User: What surface does this nanobody cover on its target, a transcriptional regulator from Polynucleobacter?

Target: MKLEFIGPASLLENGNVAFPALLDAKPMQCVFSFEALQDLDADGVEKDSLRLFQNHQLKLLSIAENKILAGHAVDGAVHVFSHDLVLD

Starting nanobody: QVQLQESGGGLEQAGDSLRLSCAASGLTSSNYGMGWFRQAPGKEREFVAYISPLGSLAYYTNSVKGRFTISRDNAKNTVYLQMNSLKPEDTAVYYCARLKGFYLSMGSDSVDYWGQGTQVTVSS

Advisor: It covers a largely hydrophobic patch: the target's helical stretch from L58 to L69, strand residues L3 and F5, and M1 and L87 in loops. The binder reaches it mainly through CDR2 and CDR3, numbered sequentially along the chain rather than by an antibody scheme. All structures and binding effects here are computed and would need experiments to confirm them.

User: Each round is compared with the template, the best design so far. Are the binder replacements S52->H and Y59->H likely to reinforce the interaction?

Advisor: No, they likely undermine it severely. In CDR2, S52 hydrogen-bonds to target E65, and Y59 rests against target L58. The variant cannot be placed reliably. Histidine may be too bulky for the first site or too polar for the second.

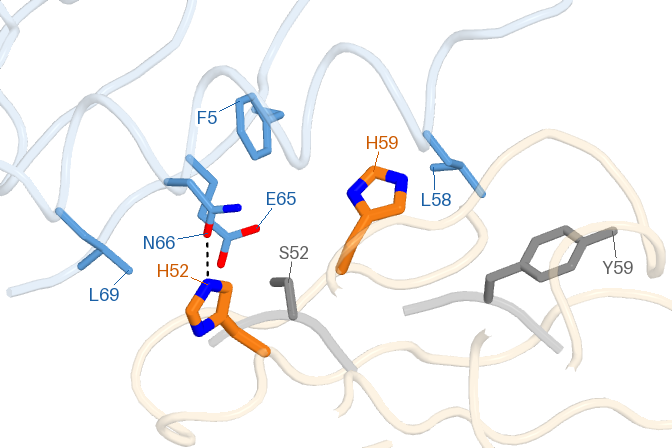
S52->H and Y59->H near target L58 and E65, with old side chains gray, new ones orange and target residues blue. Throughout, dashed lines are the polar contacts of just the one model drawn; the text follows the consensus of the predictions, so the two can differ.

User: Is the Y50->S, L104->R variant a weaker or stronger partner?

Advisor: Much weaker, the predictions suggest. Y50 in CDR2 and L104 in CDR3 both cover target L58, and L104 also meets target S62. No dependable pose emerges, plausibly because a small hydroxyl and a charge make poor cover for a leucine.

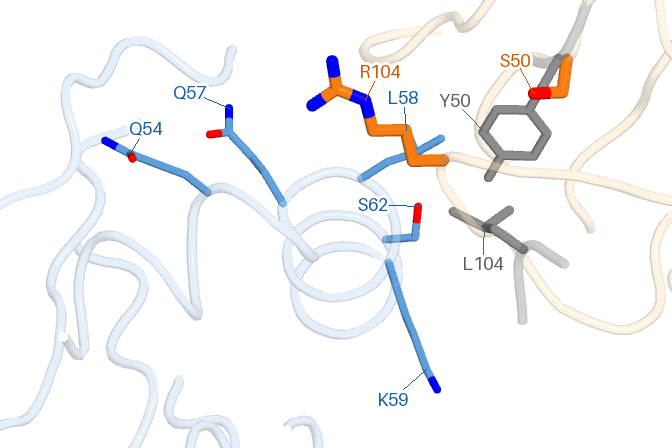
Y50->S and L104->R, overlaid on the template's pose near target L58, K59 and S62.

User: Is pairing F102->Y with Y103->H neutral for binding?

Advisor: No, it is predicted to be detrimental. In CDR3, F102 lies against target I63 and N66, and Y103 against target V86 and L87. Both replacements add polarity beside greasy residues, which may hurt, but the new contacts are uncertain.

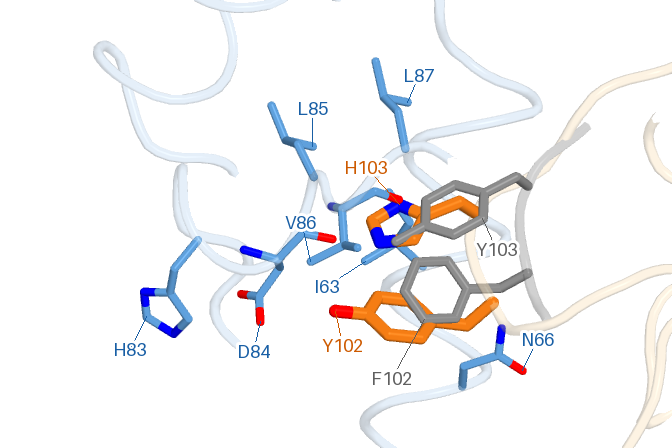
F102->Y and Y103->H, overlaid on the template's pose near target I63, N66, V86 and L87.

User: Do N31->T, S56->D, G101->N and Y103->N together leave binding unchanged?

Advisor: No, computed binding drops sharply, with no settled pose. N31 in CDR1 and G101 in CDR3 only graze target L69 and N66, respectively. S56 in CDR2 touches target L3 and F5, where a charge could be unwelcome, and asparagine removes the ring at binder position 103. No single replacement can be blamed.

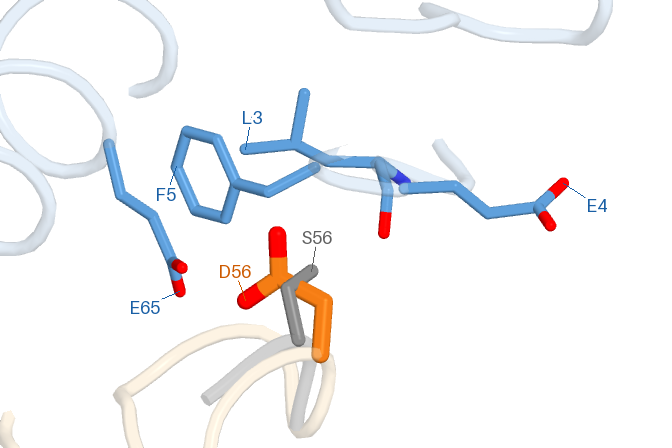
S56->D, overlaid on the template's pose near target L3, E4 and F5.

User: Are L57->H and L104->Q likely to reinforce the interaction?

Advisor: No, they likely weaken it greatly. L57 in CDR2 nestles among target F5, L58, L61 and S62, beside the patch that binder L104 covers. The variant's position is unresolved, but making both leucines polar probably sacrifices hydrophobic packing.

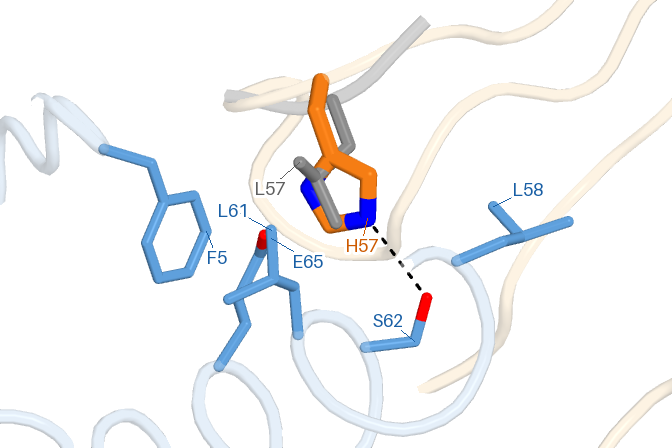
L57->H among target F5, L58, L61 and S62.

User: Does L57->A with G101->N make a weaker or stronger partner?

Advisor: Weaker, by prediction, and without a trustworthy pose. Alanine probably leaves the space between target F5 and L61 underfilled, though asparagine could also disturb the binder's CDR3 by replacing a flexible glycine.

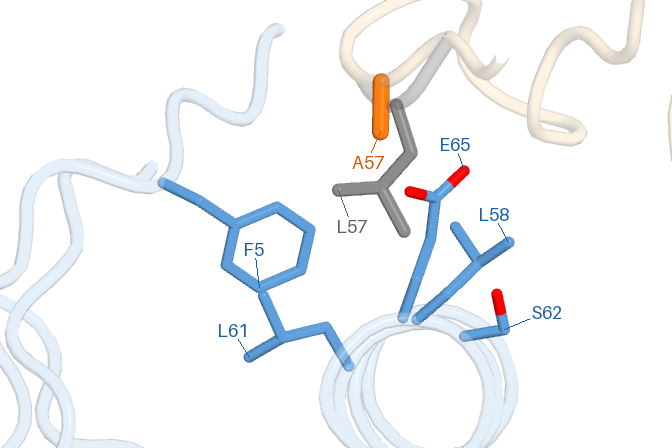
L57->A, overlaid on the template's pose near target F5, L58 and L61.

User: Is L57->F with A58->K a neutral change?

Advisor: No, it is expected to be very detrimental. Binder A58 has no lasting target contact, and the variant finds no clear placement. Phenylalanine is hydrophobic but may be the wrong shape for the leucine's niche. The added lysine could also contribute.

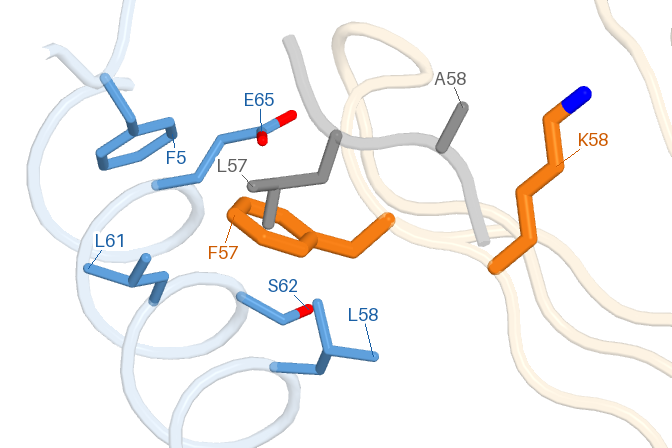
L57->F and A58->K near target F5, L58 and L61.

User: Does N31->D alone leave binding unchanged?

Advisor: No, predicted binding falls steeply, and the pose becomes uncertain. Binder N31 merely brushes target L69, so its contacts don't explain such a large loss. The starting design stays as the template.

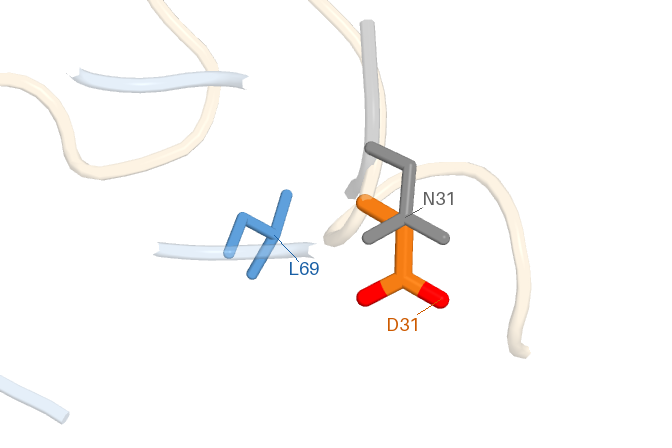
N31->D beside target L69.

User: Is S56->A likely to reinforce the interaction?

Advisor: Yes, it likely does, and this becomes the template. Serine hydrogen-bonds to the backbone of target L3, while alanine gives up that bond and still sits against target L3 and F5. A small nonpolar group seems to suit this spot, which fits the earlier loss with aspartate.

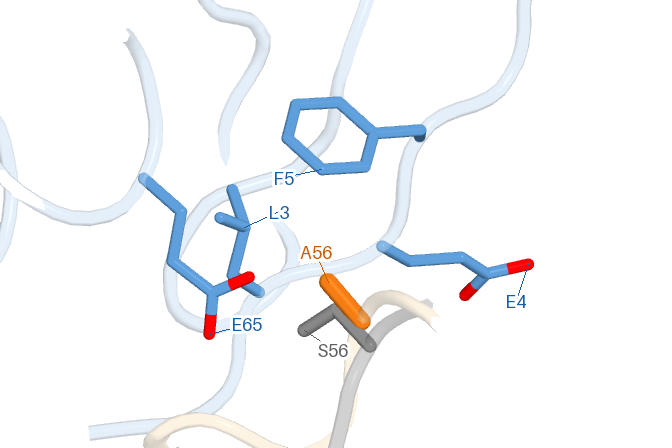
S56->A beside target L3 and F5.

User: Is the S52->T variant a weaker or stronger partner?

Advisor: Weaker, in the model, so serine stays. Threonine keeps the hydrogen bond to target E65, and binder L54 even gains a backbone hydrogen bond with target L3 and contact with target I68. These contacts don't account for the loss, though tight space at binder position 52 would fit both threonine and histidine.

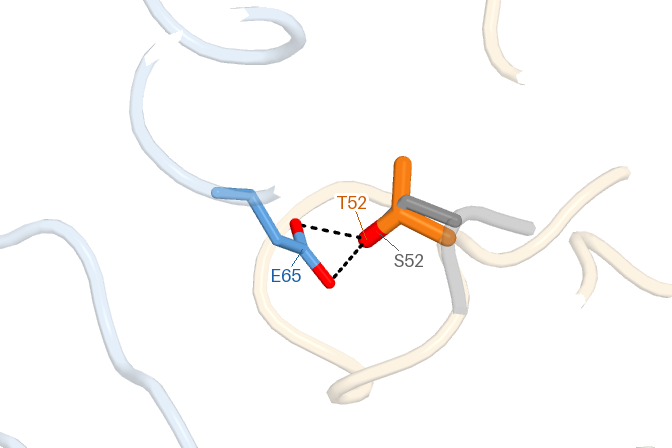
S52->T beside target E65.

User: Is the CDR2 combination P53->E, L54->I, G55->S and L57->F neutral?

Advisor: No, it is predicted to be highly detrimental, with no credible pose. Binder P53 leans on target L69, binder L54 on target M1, L3, E65 and L69, and binder G55 skims target E65. Replacing proline and glycine may reshape the loop, and phenylalanine may again fit poorly, but the effects can't be separated.

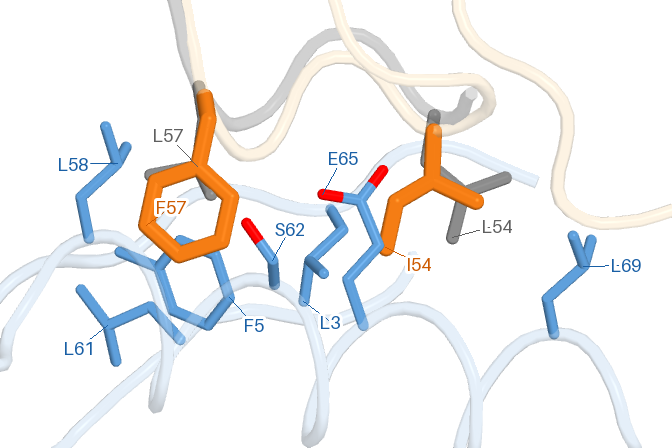
L54->I and L57->F, overlaid on the template's pose near target L3, F5, L61 and L69.

User: Do L104->F and S105->D leave binding unchanged?

Advisor: No, computed binding goes up, and both enter the template. In the S56->A design, binder L104 no longer touches the target consistently, whereas F104 reaches target L58. Neither serine nor aspartate at binder position 105 makes a lasting contact. The larger hydrophobic surface is a plausible cause, although the pair is only assessed together.

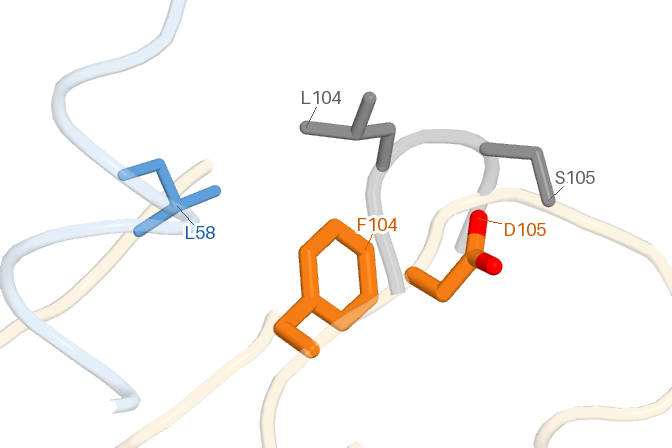
L104->F and S105->D near target L58, with the old binder overlaid on the new pose.

User: Is Y103->W likely to reinforce the interaction?

Advisor: No, it likely leaves it about as is, so the template stands. Binder Y103 now lies against target K59 and L87. Tryptophan instead meets target L58 and hydrogen-bonds to target S62, while binder F104 loses its hold on target L58. The gains and losses may cancel.

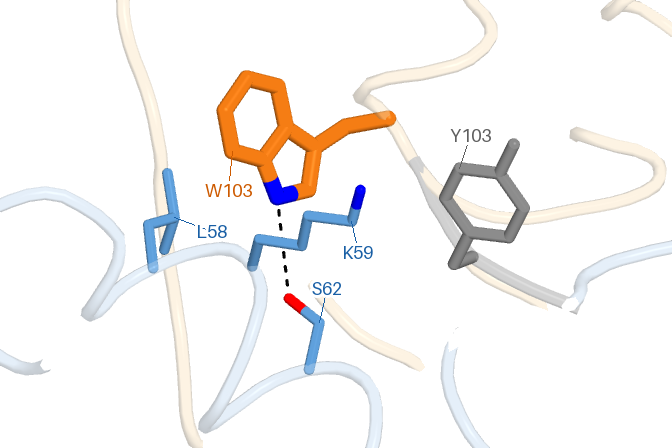
Y103->W near target L58, K59 and S62, with the old binder overlaid on the new pose.

User: Do G33->A, A58->T, Y103->W and M106->E together make a weaker or stronger partner?

Advisor: Stronger, the predictions indicate, and all four are carried forward. Here W103 keeps tyrosine's contacts with target K59 and L87. Binder positions 33, 58 and 106 have no consistent contact before or after. Since tryptophan alone is neutral, the others presumably matter, perhaps by shaping the loops.

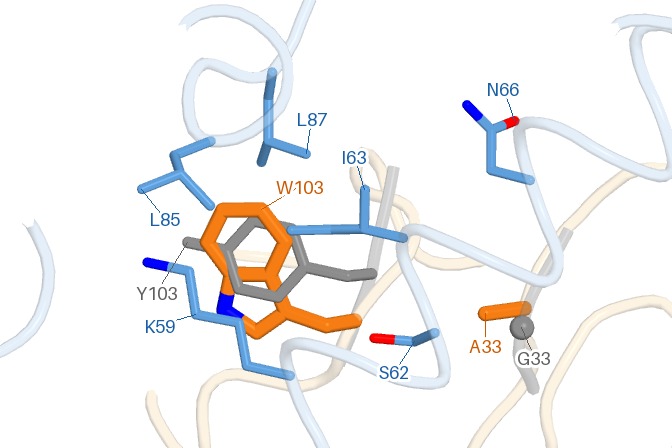
Y103->W and G33->A, with target K59, S62 and L87 among the residues drawn.

User: Is L54->M with L99->F neutral?

Advisor: No, it is predicted to be beneficial, and both join the template. Methionine keeps leucine's contacts with target M1, L3, E65 and L69, including the backbone hydrogen bond to E65. Binder position 99, in CDR3, still has no stable contact. Binder F102 gains target S62, while binder P53 loses target L69. Methionine's flexibility may improve the fit, or F99 may act indirectly.

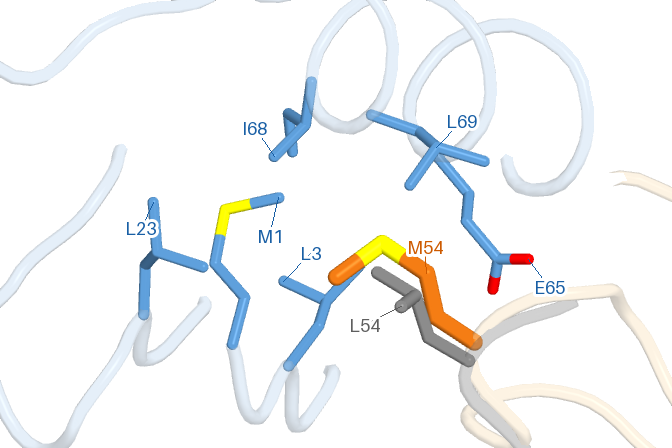
L54->M among target M1, L3, E65 and L69.

User: Does M54->F leave binding unchanged?

Advisor: No, predicted binding goes far down, so methionine stays. Phenylalanine keeps the same contacts and adds target I68, so lost contacts are not the explanation. A rigid ring may strain a site that accommodates leucine or methionine.

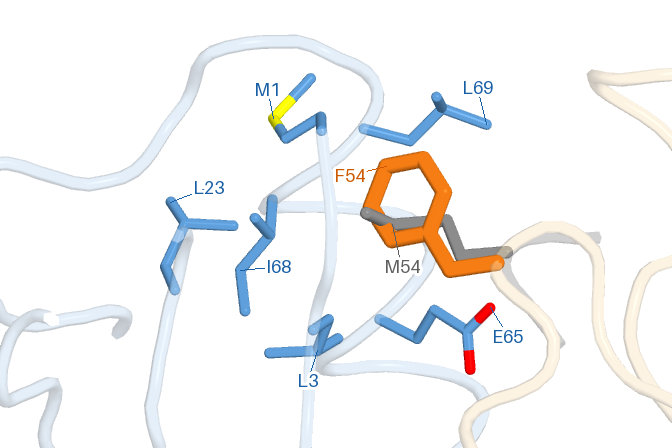
M54->F among target M1, L3, E65, I68 and L69.

User: Which design is best overall?

Advisor: The template carrying G33->A, L54->M, S56->A, A58->T, L99->F, Y103->W, L104->F, S105->D and M106->E. It is predicted to bind far better than the start, with a confidently modelled interface.

Final nanobody: QVQLQESGGGLEQAGDSLRLSCAASGLTSSNYAMGWFRQAPGKEREFVAYISPMGALTYYTNSVKGRFTISRDNAKNTVYLQMNSLKPEDTAVYYCARFKGFWFDEGSDSVDYWGQGTQVTVSS

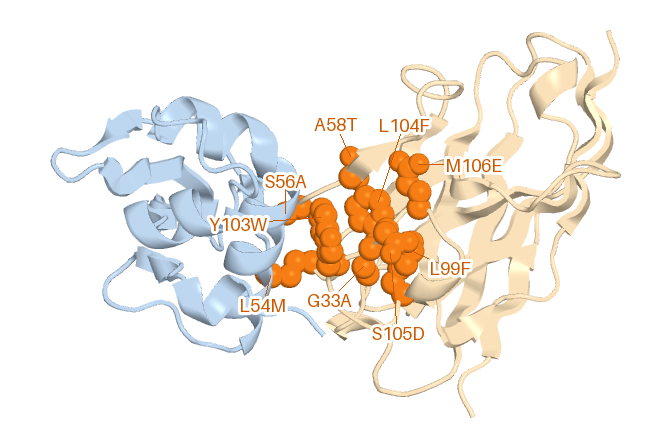
The final complex, with the target pale blue, the binder pale orange and the changed side chains as orange spheres.

User: What does this target want from a binder?

Advisor: The predictions favor well-fitted hydrophobic side chains around one polar anchor, binder S52 bonded to target E65. In CDR2, they favor flexible M54 against target M1, L3 and L69, small nonpolar A56 against target L3 and F5, and L57 among target F5, L58 and L61. Binder Y59 helps cover target L58.

In CDR3, they favor aromatics: F102 against target I63 and N66, W103 across target L58, K59 and L87, and F104 on target L58. Several of these arrive in combinations, so their individual worth is uncertain.

The clearest things to avoid in the binder are aspartate at 31, threonine at 52 and phenylalanine at 54. Combined replacements also argue against changing L57 or putting polar groups on the hydrophobic patch. Extra contacts alone do not ensure better predicted binding.